The target is a YbgC/FadM family acyl-CoA thioesterase from an Actinomycetes bacterium.

Target sequence: MPRVLPFTHSLRVRYNECDPQGIVFNANFLLYFDIACTEMWREILGGAGYPDLAGKHGVDVVVAEANVKYLAPVSFDEALDITIESVDLGTTSMTWNLAITREGQRVTEGHVRNVFISPETWKPVEMPAEVREALA

Starting binder sequence: GGFEDDENGESYSLVLPEFIAEPGLSPEEFAFKLLDYLQEEADKANYQGLQLIQFFLDNYKAPIFKAVKDEEILEKFRKLEEEVKRRIAES

Modelled complex:
Amino acid sequence: MPRVLPFTHSLRVRYNECDPQGIVFNANFLLYFDIACTEMWREILGGAGYPDLAGKHGVDVVVAEANVKYLAPVSFDEALDITIESVDLGTTSMTWNLAITREGQRVTEGHVRNVFISPETWKPVEMPAEVREALA
Amino acid sequence: GGFEDDENGESYSLVLPEFIAEPGLSPEEFAFKLLDYLQEEADKANYQGLQLIQFFLDNYKAPIFKAVKDEEILEKFRKLEEEVKRRIAES
Repeated sequence: MPRVLPFTHSLRVRYNECDPQGIVFNANFLLYFDIACTEMWREILGGAGYPDLAGKHGVDVVVAEANVKYLAPVSFDEALDITIESVDLGTTSMTWNLAITREGQRVTEGHVRNVFISPETWKPVEMPAEVREALA
Repeated sequence: GGFEDDENGESYSLVLPEFIAEPGLSPEEFAFKLLDYLQEEADKANYQGLQLIQFFLDNYKAPIFKAVKDEEILEKFRKLEEEVKRRIAES
């Protein structure tokens, strides 16, 4: 398992993330996945994180697949841990395997597959060596 | 693509087709094909499917608006984004 994994980002559910009954809108769980991945880019690349893919490596990352499984509802003011539990590495792609827990109970899980692309051609390219080494 | 439930909870997936990796597509051609695909999926989607489509639109917005200069394609993006937001709010 890579030194940086598992990686956990913690947050507290805010009022505007919830419906009038105080239950988190399902769309926000996908946003929580994205927040955790953004913070992971900071761990992998240092500095600015995700922007350094373009600035230092000349590549972009786009989503090719997303999966989400809703296991339990979440309410306003609950503390959540969003954990990237593992990553599957391809040549031009990576799949983040994620779970969200509330007090140790899994409430959401899923995965996101990203593909590295050339900003100029929009074709898949190999991930930067720095990224592969950090996650290998 | 497709949307699935399973016995242990509701599971929802969206997977882009292989045409996105086709040789010779410019960013404009890629964006047009992507938006046609996402529109087609939105036309079939329930509430949870729309949220996956919104997730894809959110992830592609910056790359598309950086690379694509054709205002008709950018307006196609905005129209789909607005439609998806509206239908989510109506659910």

All structures and effects described here are computed predictions, and real binding may differ.

## Mutant 1

What does L to Y at position 52, in the binder's second helix, do?

Result: The modelled interaction gets much weaker. L52 packs against target L30 and A66. Tyrosine keeps L30 but trades A66 for V68, and binder F55 also leaves A66. The ring is probably too bulky here.

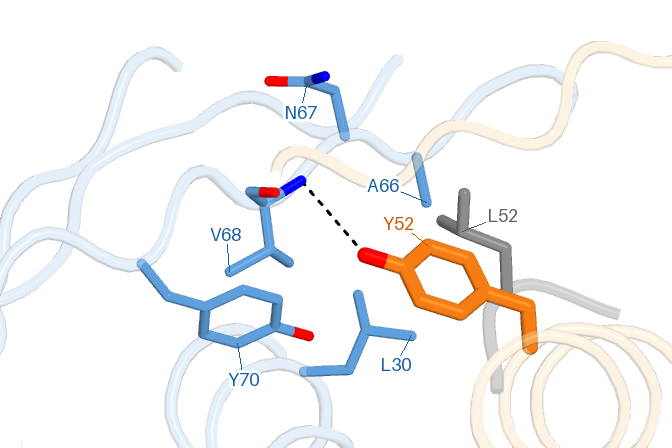
Position 52 as L (old, gray) and Y (new, orange), with target L30, A66 and V68 (blue). Here and below, any dashes link polar atoms that lie close in one sampled model; the text counts only contacts that most of the models share.

## Mutant 2

What about L to F at position 16, in the loop after the binder's strand?

Result: The modelled interaction weakens. The backbone hydrogen bond to target A64 survives, but leucine's packing on that residue is lost, and binder F56 leaves target A66. A rigid ring seems to fit less well.

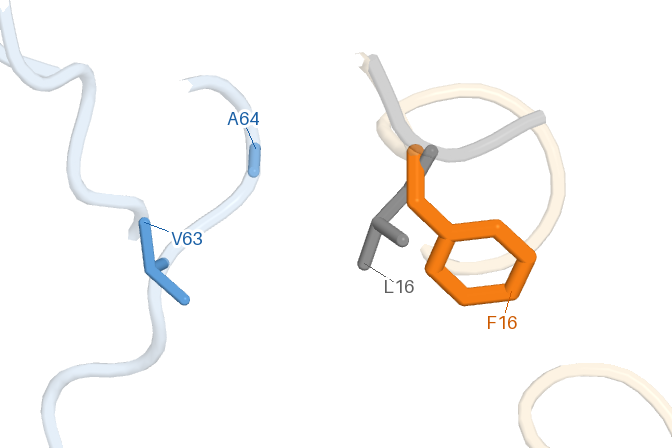
L to F at position 16, beside target V63 and A64.

## Mutant 3

What follows from Y to D at strand position 12, with Y to F at 47 and K to Q at 66 in the second helix?

Result: A much weaker modelled interaction. D12 keeps the backbone bond to target V68 and adds a hydrogen bond to target Y70, F47 settles against target F25, and position 66 still has no steady contact. However, binder S11 and S13 lose their hydrogen bonds to target N67. Aspartate suits strands poorly, but its share of the loss is unknown.

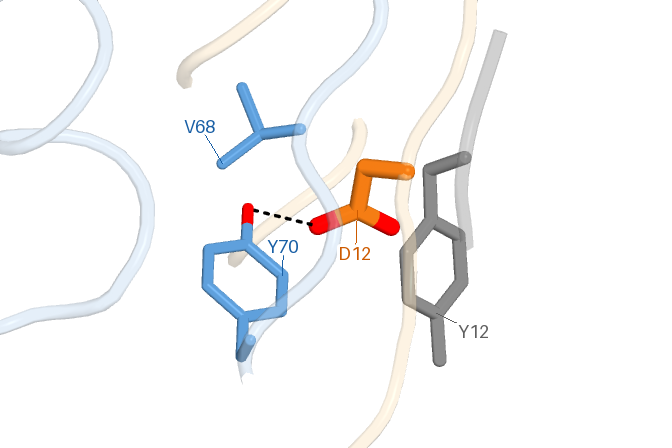
Y to D at position 12, with target V68 and Y70.

## Mutant 4

How does E to W at position 10, in the strand, fare?

Result: The modelled interaction is weaker. Both residues make the same backbone hydrogen bond to target Y70, and the large ring finds no packing partner. The contacts do not explain the decline.

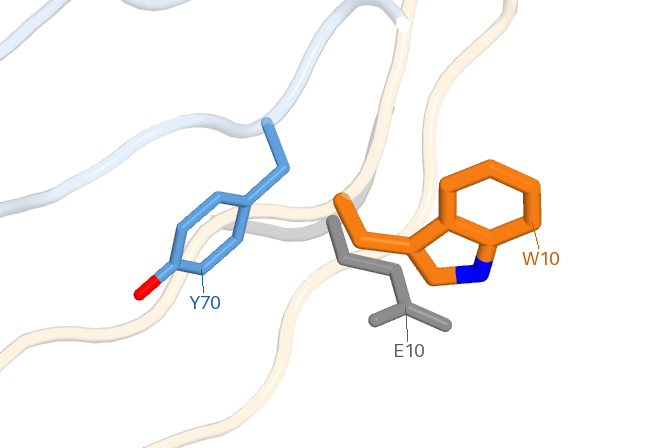
E to W at position 10, next to target Y70.

## Mutant 5

What happens with L to M at strand position 14, I to F at loop position 20 and N to S at 59 in the second helix?

Result: The modelled interaction gets stronger, and this becomes the best design so far. I20 has no steady contact, whereas F20 reaches a hydrophobic patch formed by target V62, V115, I117 and P124. S59 adds a hydrogen bond to the backbone of target V63, and M14 keeps the backbone bond to target A66. Burying the ring plausibly helps, though no mutation is tested alone.

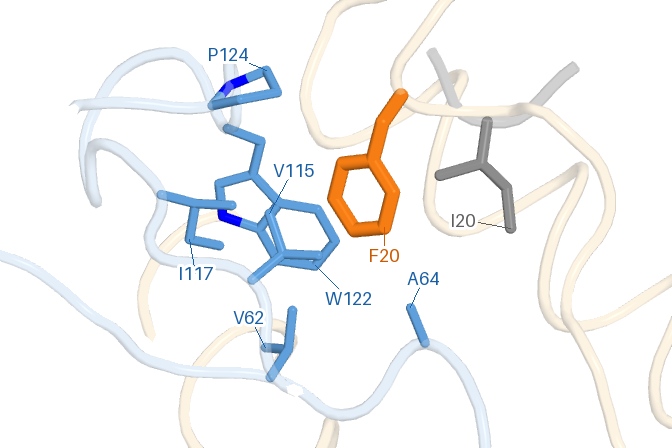
I to F at position 20, the old binder overlaid on the new pose, with target V62, V115, I117 and P124.

## Mutant 6

What is the effect of Y to L at position 60, in the second helix?

Result: It weakens the modelled interaction. Y60 packs against target V62, V63 and W122 and hydrogen-bonds to the V63 backbone. Leucine, shorter and without a hydroxyl, loses V63 altogether, which likely accounts for the drop.

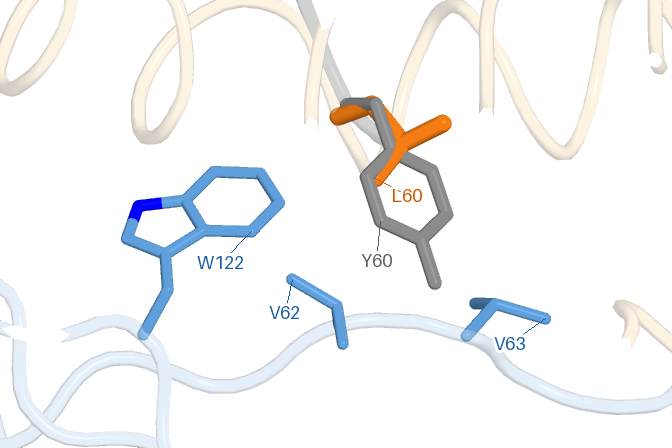
Y to L at position 60, among target V62, V63 and W122.

## Mutant 7

What about G to A at loop position 9, F to M at 20 and L to I at 52?

Result: Together they make the modelled interaction weaker. Position 9 only grazes the target either way. M20 lets go of the hydrophobic patch, and I52 keeps target L30 but loses A66. Either loss could matter.

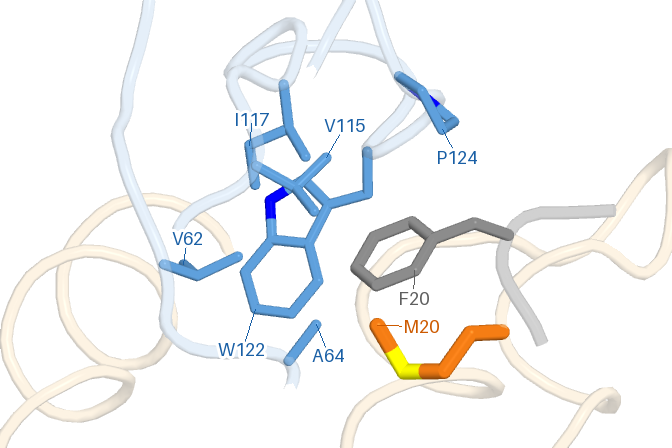
F to M at position 20, near target V62, V115, I117 and P124.

## Mutant 8

What does F to K at position 30, in the first helix, change?

Result: The modelled interaction stays about the same, and the mutation is not kept. Like phenylalanine, lysine lies against target W122, and it adds a hydrogen bond to that residue's backbone. Binder D6 loses its salt bridge to target K69. Lysine's long carbon chain apparently substitutes for the ring.

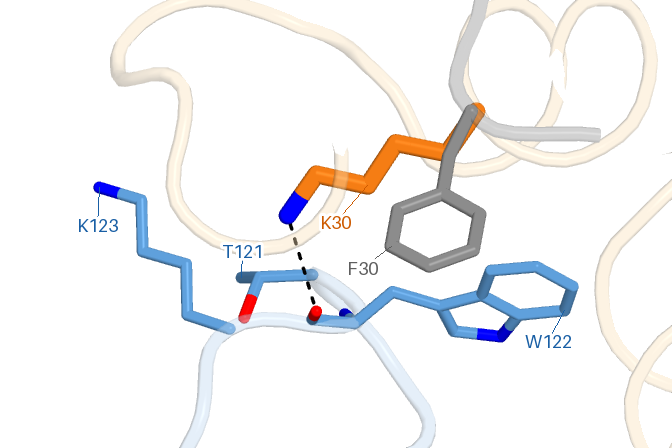
F to K at position 30, beside target W122.

## Mutant 9

How does L to W at position 52 turn out?

Result: The modelled interaction becomes far weaker. Tryptophan touches target A27, N67 and V68 as well as L30 and A66, but binder S11, Y12 and F55 lose contacts with target N67, Y70 and A66, respectively. As with tyrosine, extra bulk seems to crowd the neighbours.

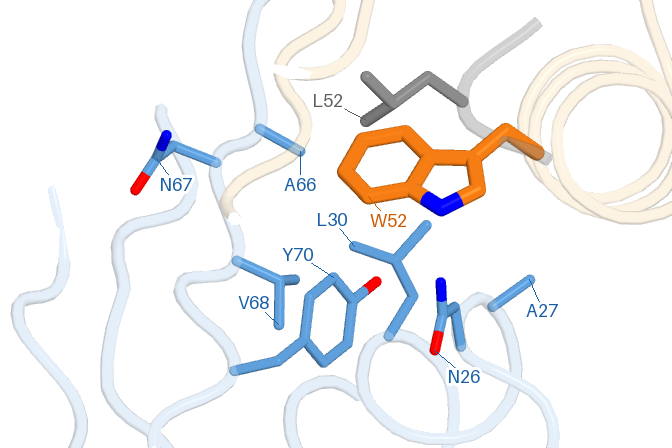
L to W at position 52, with target A27, L30, A66, N67 and V68.

## Mutant 10

What comes of Q to E at position 51, in the second helix?

Result: A weaker modelled interaction. Glutamate still rests on target A27, gaining a hydrogen bond to its backbone and contact with N26. Elsewhere, binder F20 slips off target I117 and P124, and binder Y60 loses its packing on target V63. A charge here may be costly to bury.

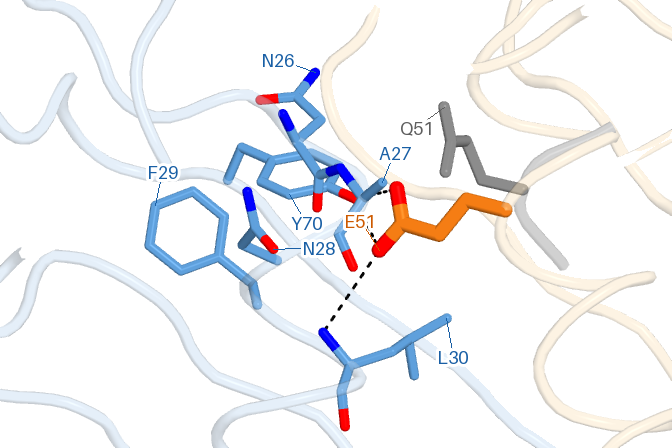
Q to E at position 51, by target N26 and A27.

## Mutant 11

And P to Q at position 63, in the same helix?

Result: The modelled interaction gets weaker. Proline touches target V62 and W122, while glutamine keeps only W122. A compact, nonpolar residue probably suits this surface better.

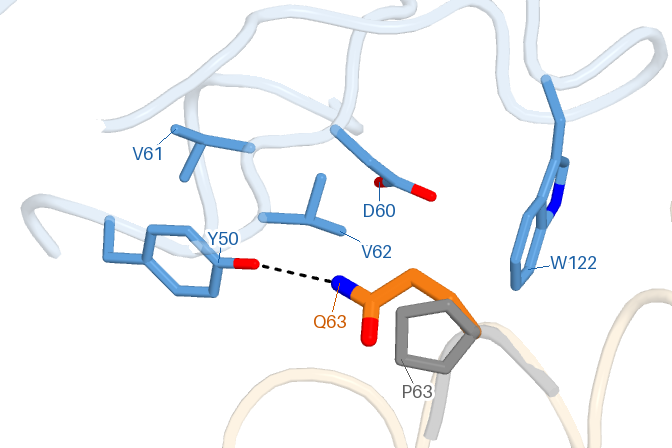
P to Q at position 63, with target V62 and W122.

## Mutant 12

What happens with V to R at strand position 15, plus Q to L at 48 and Y to I at 60 in the second helix?

Result: The modelled interaction weakens sharply. R15 packs on target E65 as valine does, forming no salt bridge, and L48 adds target Y70 to its contact with N26. I60 loses both the packing and the hydrogen bond to target V63. That echoes mutant 6, although the other mutations may contribute.

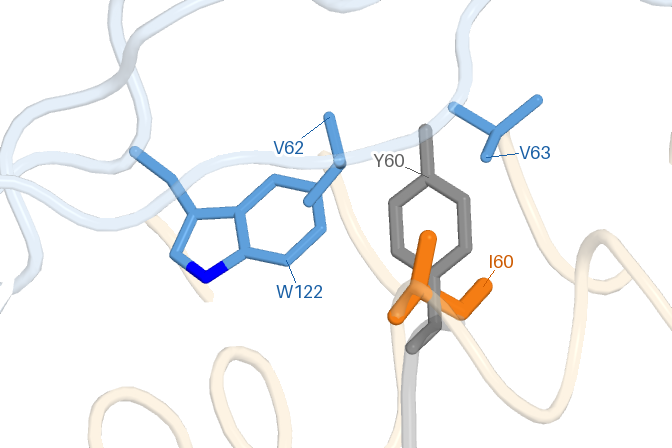
Y to I at position 60, among target V62, V63 and W122.

## Mutant 13

What does K to E at position 66, in the second helix, do?

Result: It makes the modelled interaction weaker. In the best design so far, K66 forms a salt bridge with target D60. Glutamate has no steady contact and is probably repelled by the like charge. Binder P63 also leaves target V62.

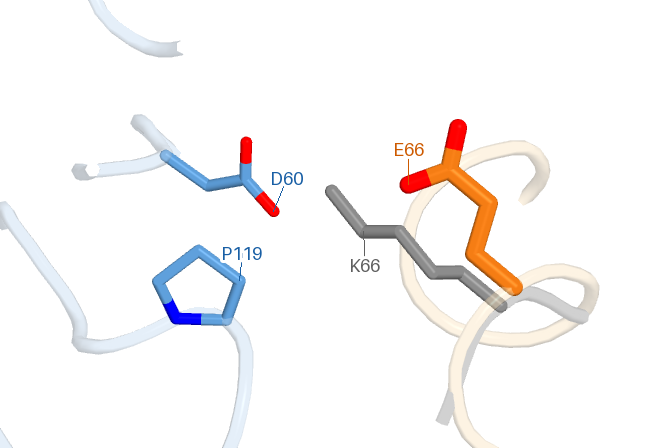
K to E at position 66, near target D60.

## Mutant 14

How does Q to T at position 48 fare?

Result: The modelled interaction weakens. Threonine touches target Y70 instead of N26, while binder F20 loses target I117 and P124 and binder P63 loses V62. These distant changes suggest a small shift in how the binder sits.

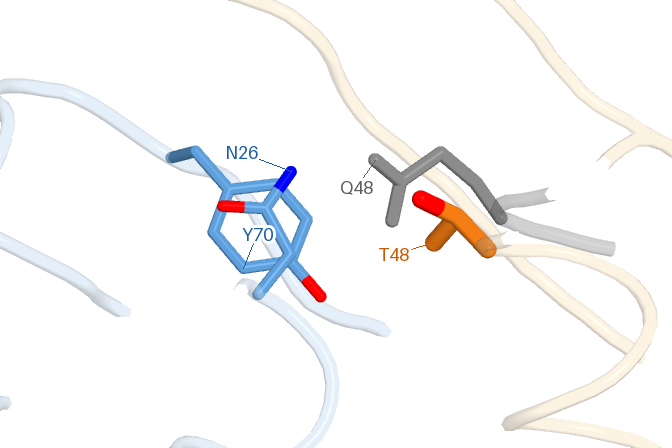
Q to T at position 48, with target N26 and Y70.

## Mutant 15

What is the effect of Q to A at position 51?

Result: The modelled interaction gets stronger, and this is now the best design so far. Alanine keeps the contact with target A27, and binder Y47 comes to rest on target F25. A small, helix-favoring residue may fit more snugly than glutamine or glutamate.

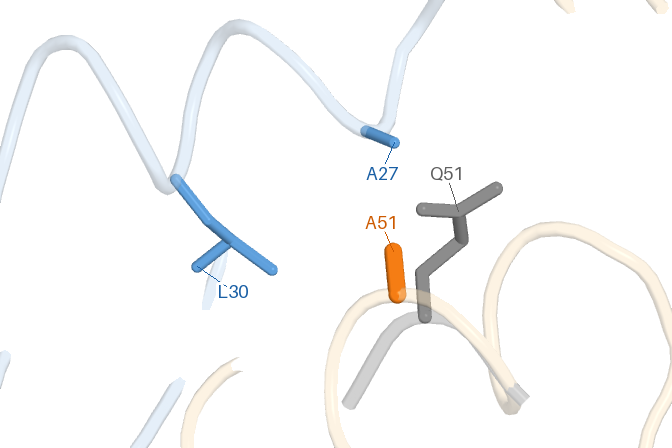
Q to A at position 51, beside target A27 and L30.

## Mutant 16

What follows from E to K at position 10, S to N at 11 and M to L at 14, all in the strand?

Result: The modelled interaction is weaker. These positions keep their hydrogen bonds to target Y70, N67 and A66, respectively, yet binder F20 loses target V62, V115 and I117. The local contacts do not explain why.

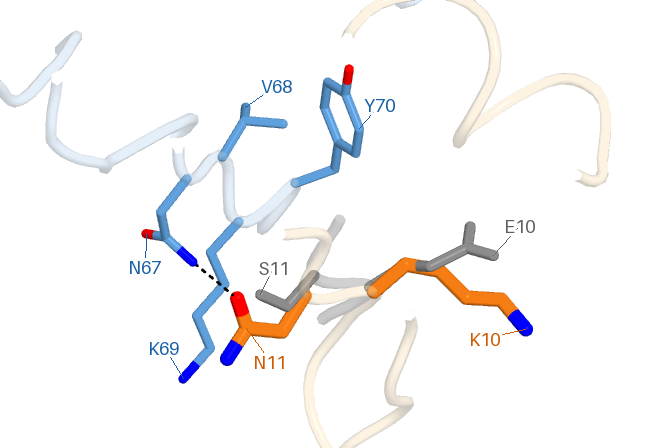
S to N at position 11 and E to K at 10, along target N67 to Y70.

## The final design

Mutant 15 is the best overall, with a predicted interaction much stronger than at the start. It carries L to M at position 14, I to F at 20, Q to A at 51 and N to S at 59.

Final sequence: GGFEDDENGESYSMVLPEFFAEPGLSPEEFAFKLLDYLQEEADKANYQGLALIQFFLDSYKAPIFKAVKDEEILEKFRKLEEEVKRRIAES

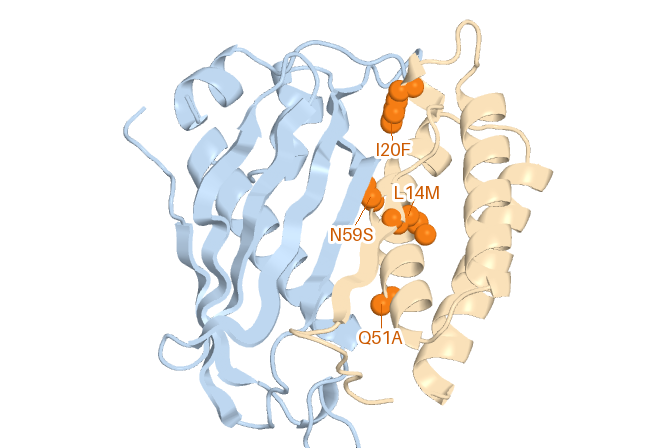
The final complex, target pale blue and binder pale orange, with changed side chains as orange spheres.

## What the target wants

The predictions favor a binder whose residues 10 to 16 pair through the backbone with target A64 to Y70, with leucine at 16 and a helix packed alongside. That helix does best with alanine at 51 against target A27, leucine at 52 against L30 and A66, tyrosine at 60 bonding to V63, proline at 63 against V62, and a positive charge at 66 facing D60. Binder F55 and F56 add hydrophobic packing, though neither is varied.

Phenylalanine at 20, on the patch around target V115, and serine at 59 appear favorable, but their gain is shared with methionine at 14. Position 30 accepts phenylalanine or lysine against target W122.

The predictions disfavor large rings at 10, 16 and 52, glutamate at 51 or 66, threonine at 48, glutamine at 63 and aliphatic replacements at 60. A new contact at the mutated position is not enough, as it often comes with losses elsewhere.